# Mutating a minibinder against bacterial ribonuclease P protein

Target, the protein component of bacterial ribonuclease P: MSTARFDRRARLLDKSDFSALFERAERSADRYFAVLARPNGLGHPRLGLAISKRSAKLAVVRNGIKRVIRESFRVRQQLLGSNDFVVLGRPGIAGTANQAYFESLEGHWRRLVKRCARS

Starting binder: MDAVDLFFEFMENGEASKEFAKDFEREFAEEIAEDDDEEDKEILKLLREAFRDEYKDLGGDVDLSFDEPLQ

Predicted complex (target, then binder):
């Protein structure tokens, strides 16, 4: 059985988790992504993401961006800690090399973890 | 401003005018309607619901113009 897939608990957020984002979330945005984060007390990070047609018209492009987000999240588990993250794609972000997405996410992760630790 | 920008602006200001709430609802409805991934749509719907709850808690009335029935 393959174990390379995303942990289900690391992937799923529910309505109460999203309500807490409005109350005490830290946030970071650039031209590629807007990312929300909050401490969760679970001992591991969780991820929600949405990349819409306004971000990239073609489904194959959107799926590629989602893969970058999930891979970045997966390899940074220790950095990300006990925090929930929601990643939203900005409009018109297609047509760029995946390295730009990875660099954007890395900056967001570092800023948000720092902010969540201080709150 | 797109839906995500409006969401962040609301979080930063901690308040929303009626005009802002109308723009928020409109932009999120468009974003949801254009998305063909059900998981993405669920995340967007959850964000919209969180806004509605917070807007109501701030004393804002949910304006009926935001929420037209689809059927």

All structures and binding outcomes here are computed predictions that still need experimental testing.

## Mutant 1: aspartate in place of Val4 and Phe7, tyrosine in place of Glu12

Could you tell me whether these mutations improve the binder's predicted affinity?

Result: No, predicted affinity drops sharply, and no reliable pose emerges. Binder Val4 had rested on target Leu88, Phe7 on target Phe22 and Leu36, and Glu12 had paired with target Arg27. Burying charges against that greasy surface is probably costly. The starting design remains the template, the best so far.

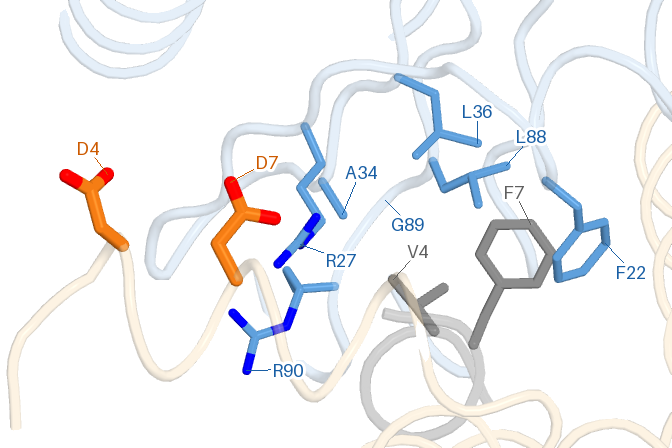
Aspartate in place of binder Val4 and Phe7, overlaid on the template's pose near target Phe22, Leu36 and Leu88, with old side chains gray, new ones orange and target residues blue. These views use one predicted model apiece and draw its polar contacts as dashes; some don't hold up in repeat predictions, and the text doesn't count them.

## Mutant 2: methionine in place of Val4, valine in place of Asp5, histidine in place of Glu54

How do these mutations change predicted affinity?

Result: They probably leave it unchanged, and the template stays. Binder Met4 still meets target Leu88, Val5 gives up the salt bridge to target Arg90, and His54 trades repulsion from target Glu23 for contact with Phe22. Gains and losses may cancel.

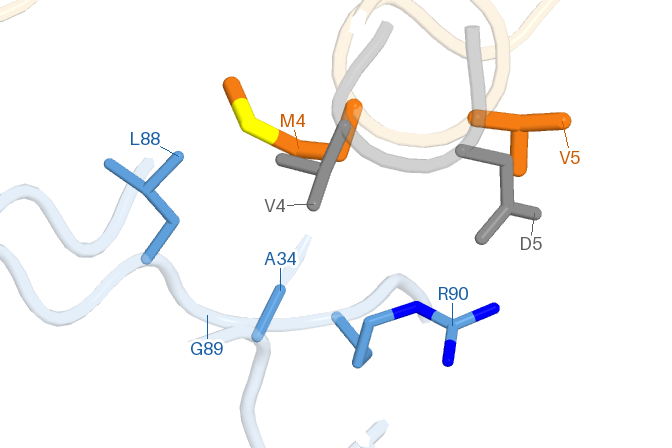
Methionine and valine in place of binder Val4 and Asp5, near target Leu88 and Arg90.

## Mutant 3: lysine in place of Glu42, tyrosine in place of Leu44, glutamine in place of Leu58

Would you expect a stronger or weaker binder?

Result: Stronger, by prediction, and it becomes the template. Binder Tyr44 covers target Ala50 as leucine did, while binder positions 42 and 58 make no lasting contact. The larger ring may fit better, but its contribution is not isolated.

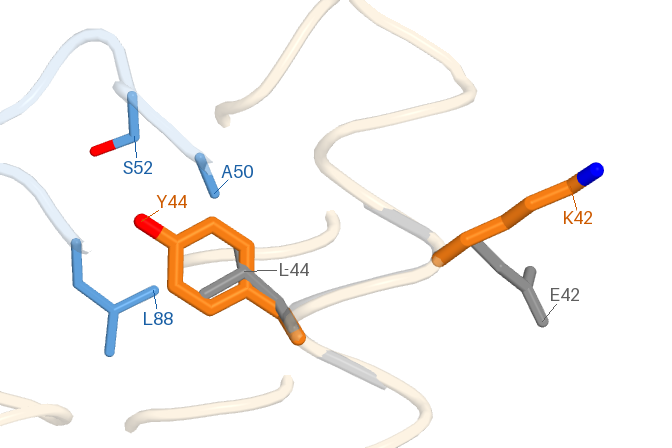
Tyrosine and lysine in place of binder Leu44 and Glu42, with target Ala50, Ser52 and Leu88.

## Mutant 4: arginine in place of Phe7, glutamine in place of Met11

True or false: this mutant would outperform the template in modelled binding.

Result: False, it is predicted to underperform badly, with no dependable pose. Both original binder residues lay against target Phe22 and Leu36, a nonpolar patch that likely cannot compensate polar replacements for shedding their water.

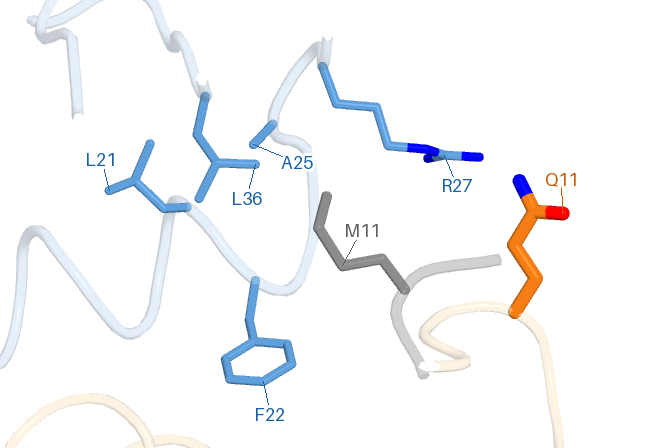
Glutamine in place of binder Met11, overlaid near target Phe22, Arg27 and Leu36.

## Mutant 5: serine in place of Asp2, glutamate in place of Asp53

Can you say whether this pair improves predicted affinity?

Result: Yes, predicted affinity improves, and both join the template. Binder Ser2 only grazes target Pro91, where aspartate had packed, and Glu53 loses a salt bridge to target Lys15. Those losses hardly explain the gain, though binder Glu34 picks up a backbone hydrogen bond with target Lys53.

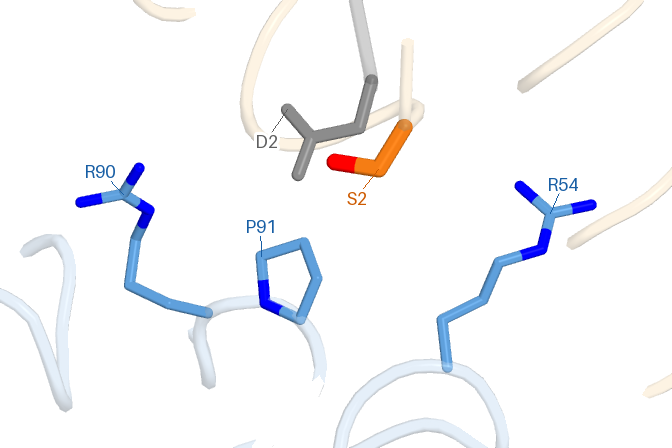
Serine in place of binder Asp2, near target Arg54, Arg90 and Pro91.

## Mutant 6: valine in place of Ala29, lysine in place of Glu30

What do these mutations do to computed affinity?

Result: Probably very little, so the template stays. Binder position 29 has no lasting target contact. Binder Lys30 turns a salt bridge with target Arg54 into a meeting of like charges, surprisingly without net cost.

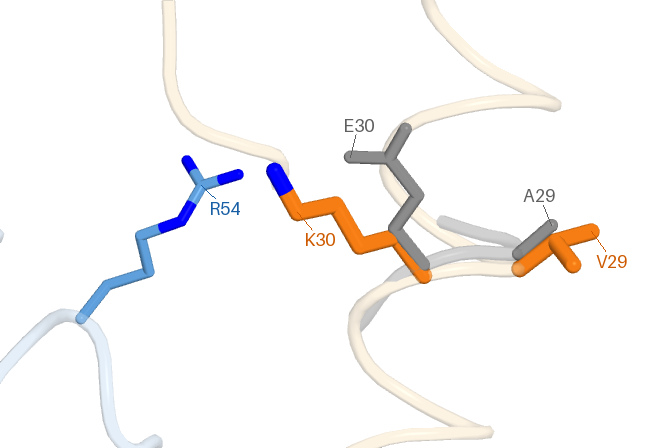
Valine and lysine in place of binder Ala29 and Glu30, with target Arg54.

## Mutant 7: aspartate in place of Glu12, glutamine in place of Glu27

With these mutations, would you predict a stronger or weaker binder?

Result: Much weaker, by prediction. Binder position 12 only brushes target Arg27 before and after, while binder Gln27 replaces a salt bridge to target Arg54 with a hydrogen bond. The lost charge may matter, but these modest shifts do not fully explain the drop.

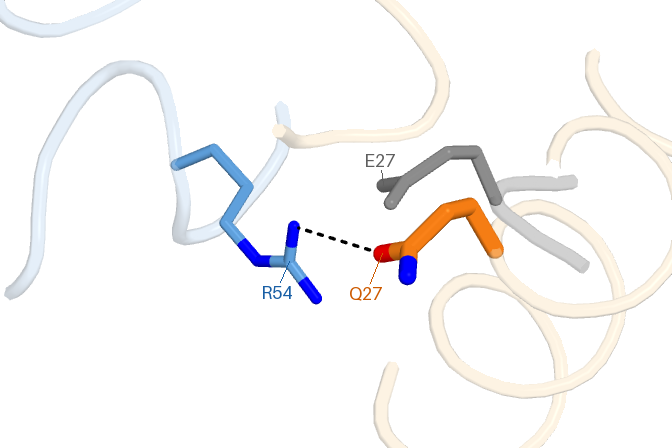
Glutamine in place of binder Glu27, beside target Arg54.

## Mutant 8: tyrosine in place of Glu12 and Asp40, tryptophan in place of Asp37

True or false: this mutant would beat the template in predicted binding.

Result: False, it is predicted to fall far short and cannot be placed reliably. Binder Glu12 was marginal, but Asp37 and Asp40 both paired with target Lys66. Aromatic rings remove that charge match and may crowd target Ala50.

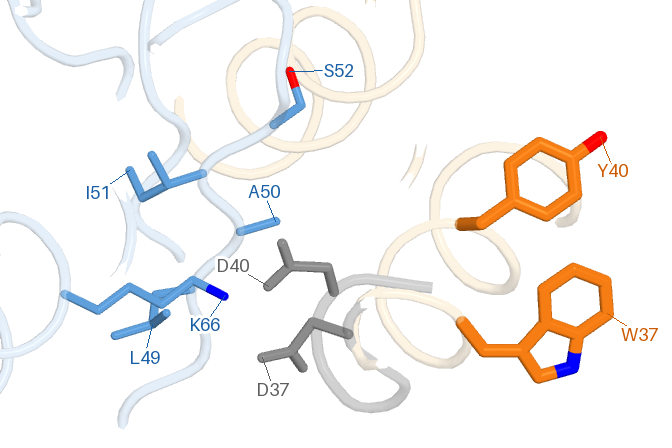
Tryptophan and tyrosine in place of binder Asp37 and Asp40, overlaid near target Ala50 and Lys66.

## Mutant 9: valine in place of Ala29

Could you tell me whether this mutation alone improves predicted affinity?

Result: No, predicted affinity drops. Neither side chain steadily touches the target, so the contacts explain neither this loss nor why the same valine is tolerated alongside binder Lys30 in mutant 6.

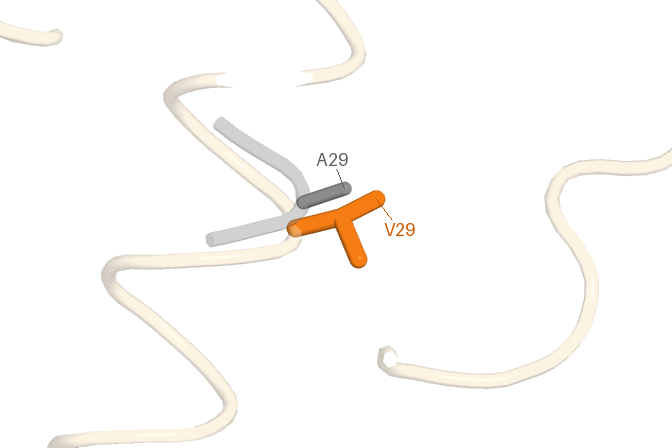
Valine in place of binder Ala29, with no target residue near enough to draw.

## Mutant 10: glycine in place of Asp5, threonine in place of Leu47

How does this pair change modelled affinity?

Result: It probably lowers it greatly, leaving no trustworthy pose. Binder Asp5 had paired with target Arg90, and Leu47 had nestled against target Phe18 and Leu88. Glycine may loosen the first helix, and small, polar threonine may fill the hydrophobic site poorly.

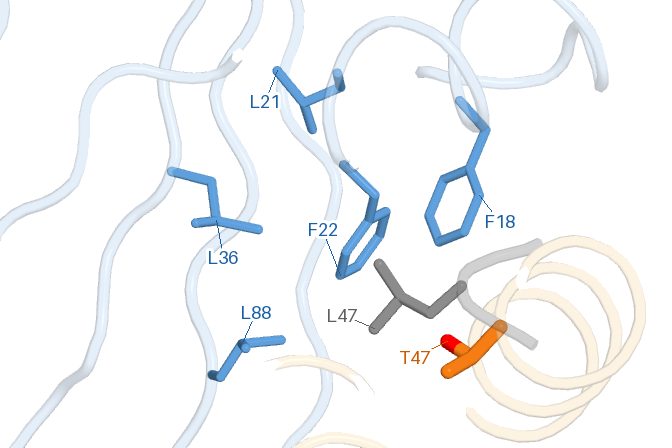
Threonine in place of binder Leu47, near target Phe18, Phe22 and Leu88.

## Mutant 11: methionine in place of Asp35

If this mutation were made, would you expect a stronger or weaker binder?

Result: Much stronger, by prediction, and it becomes the template. In this binder loop, aspartate only skimmed target Ile51 and Ser52, whereas methionine settles against Ser52. Neighbouring binder Glu34 also gains packing with target Lys53. A flexible, uncharged side chain plausibly tucks in more easily than a water-loving carboxylate.

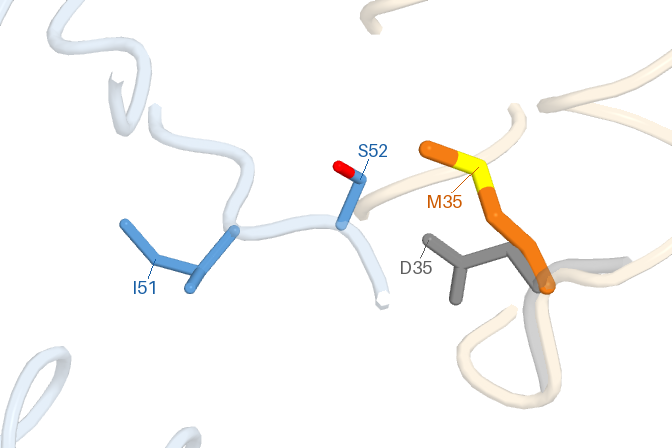
Methionine in place of binder Asp35, beside target Ile51 and Ser52.

## Mutant 12: aspartate in place of Phe7, glycine in place of Asp40

True or false: this mutant would surpass the template in computed binding.

Result: False, it is predicted to do far worse, with no convincing pose. The binder gives up both a ring against target Phe22 and a carboxylate paired with target Lys66. Either loss could be responsible.

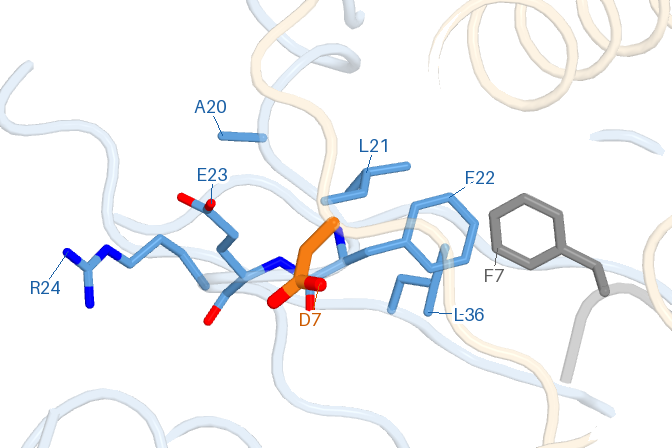
Aspartate in place of binder Phe7, overlaid near target Leu21, Phe22 and Leu36.

## Mutant 13: valine in place of Phe10 and Ala50

Can you tell whether these valines improve predicted affinity?

Result: No, predicted affinity falls steeply. Binder Val50 still touches target Phe22, but Val10 no longer reaches it, and binder Met11 loses its hold on target Phe22 and Leu36. Shrinking one side chain while enlarging another may disturb the whole cluster.

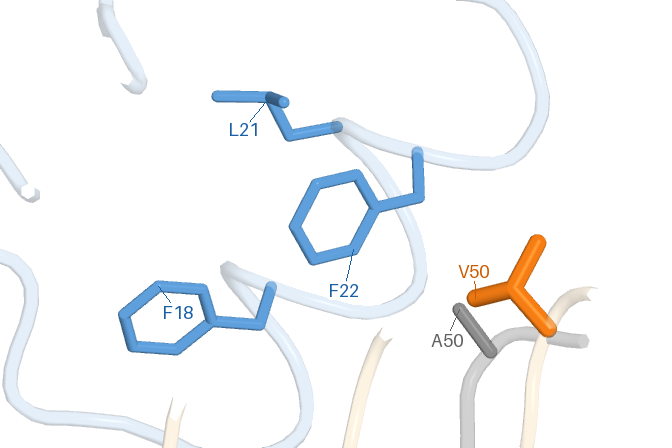
Valine in place of binder Ala50, near target Phe18, Leu21 and Phe22.

## Mutant 14: isoleucine in place of Asp5

How does this mutation change predicted affinity?

Result: It probably lowers it severely, and the pose becomes uncertain. Binder Asp5 had paired with target Arg90 and leaned on Pro91. Yet mutant 2 tolerates valine here, with other mutations on an earlier template, so the lost salt bridge is unlikely to be the whole explanation.

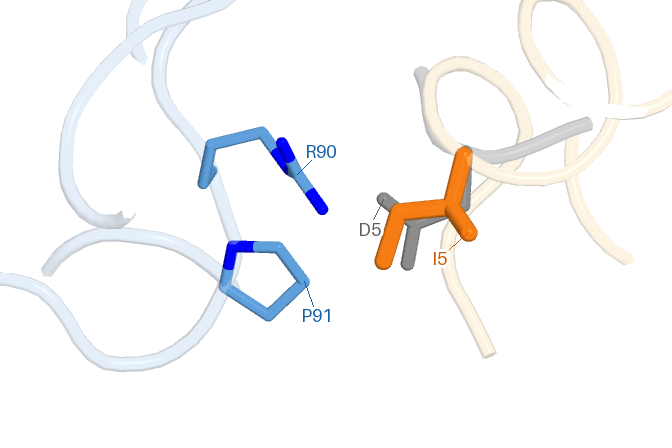
Isoleucine in place of binder Asp5, beside target Arg90 and Pro91.

## Mutant 15: lysine in place of Glu30, glycine in place of Glu39, asparagine in place of Glu49

Would you predict stronger or weaker binding?

Result: Neither; predicted binding is comparable, and the template stays. Binder positions 30 and 39 lose salt bridges to target Arg54 and Arg11, respectively, while binder Asn49 merely grazes target Lys15. Those bridges appear dispensable.

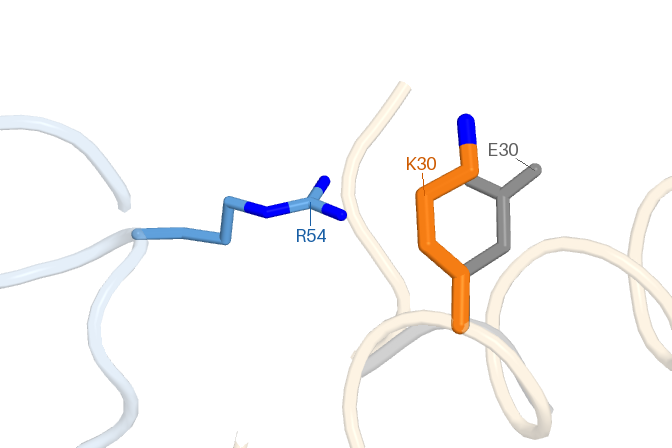
Lysine in place of binder Glu30, beside target Arg54.

## Mutant 16: lysine in place of Glu30, glutamate in place of Asp36, asparagine in place of Glu49

True or false: this mutant would outperform the template in modelled binding.

Result: False, the two are predicted to tie, so the template stays. The longer binder Glu36 keeps the bridge to target Arg62 and adds one to Lys53. Binder Lys30 forfeits the pairing with target Arg54, and binder position 49 remains disengaged.

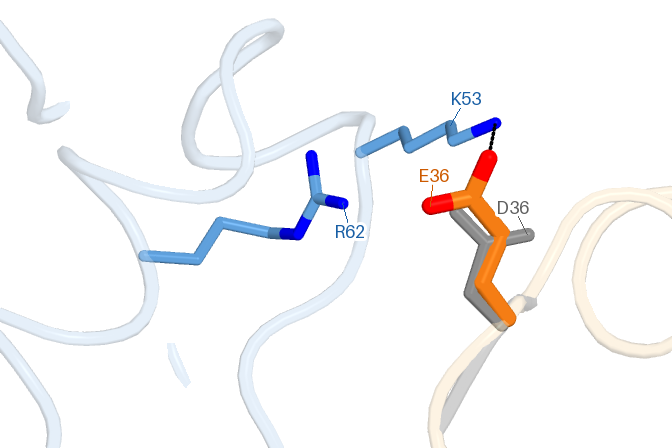
Glutamate in place of binder Asp36, near target Lys53 and Arg62.

## Mutant 17: leucine in place of Met11, isoleucine in place of Leu47, aspartate in place of Glu53

Could you say whether these mutations improve predicted affinity?

Result: No, predicted affinity is steady, and the template stays. Binder Leu11 still meets target Phe22, Arg27 and Leu36; Ile47 keeps target Phe18 and Leu88 and adds Phe22; Asp53 still pairs with target Lys15. Preserving each side chain's character seems to preserve its role.

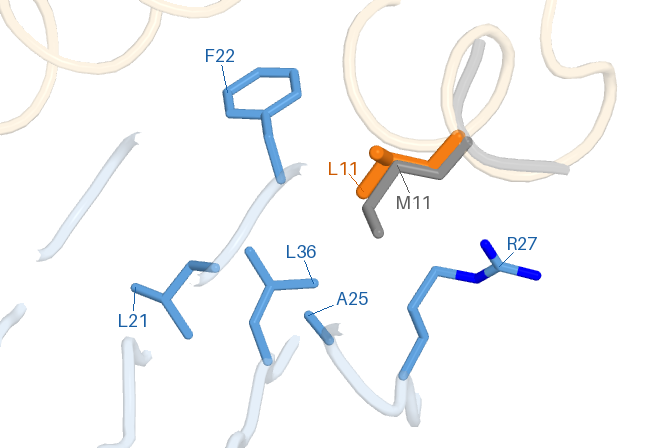
Leucine in place of binder Met11, near target Phe22, Arg27 and Leu36.

## What this target wants from a binder

The best design is mutant 11, predicted to bind far better than the start. It carries the new residues Ser2, Met35, Lys42, Tyr44, Glu53 and Gln58.

Final binder: MSAVDLFFEFMENGEASKEFAKDFEREFAEEIAEMDDEEDKKIYKLLREAFREEYKDQGGDVDLSFDEPLQ

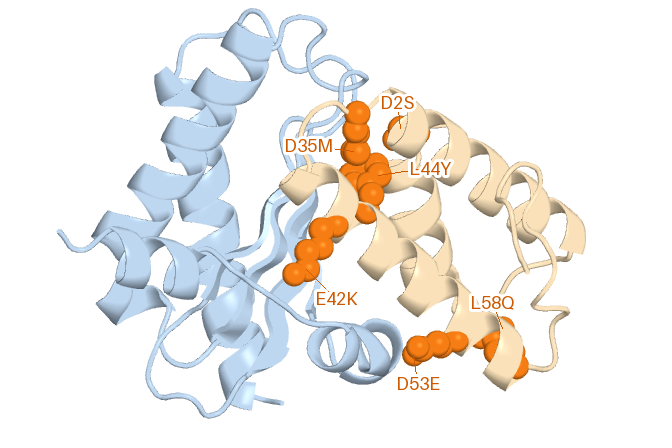
The final complex, with the target pale blue, the binder pale orange and side chains that differ from the start as orange spheres.

The predictions favor a hydrophobic core, with binder Val4, Phe7, Phe8, Phe10, Met11, Ile43, Leu46, Leu47 and Ala50 covering the target patch around Phe18, Phe22, Leu36 and Leu88. Similar nonpolar residues appear acceptable at binder positions 4, 11 and 47. Methionine at binder position 35, against target Ser52, is the only gain traced to a single mutation.

Around that core, they favor acidic side chains facing basic ones: binder Asp5 at target Arg90, Glu27 at target Arg54, and Asp37 and Asp40 at target Lys66, although most of this evidence comes from combined mutations. Binder Glu30 and Glu39 seem less important. The predictions argue against polar residues in the core, resizing binder positions 10 and 50 together, and replacing the acids that face target Lys66 with bulky aromatics.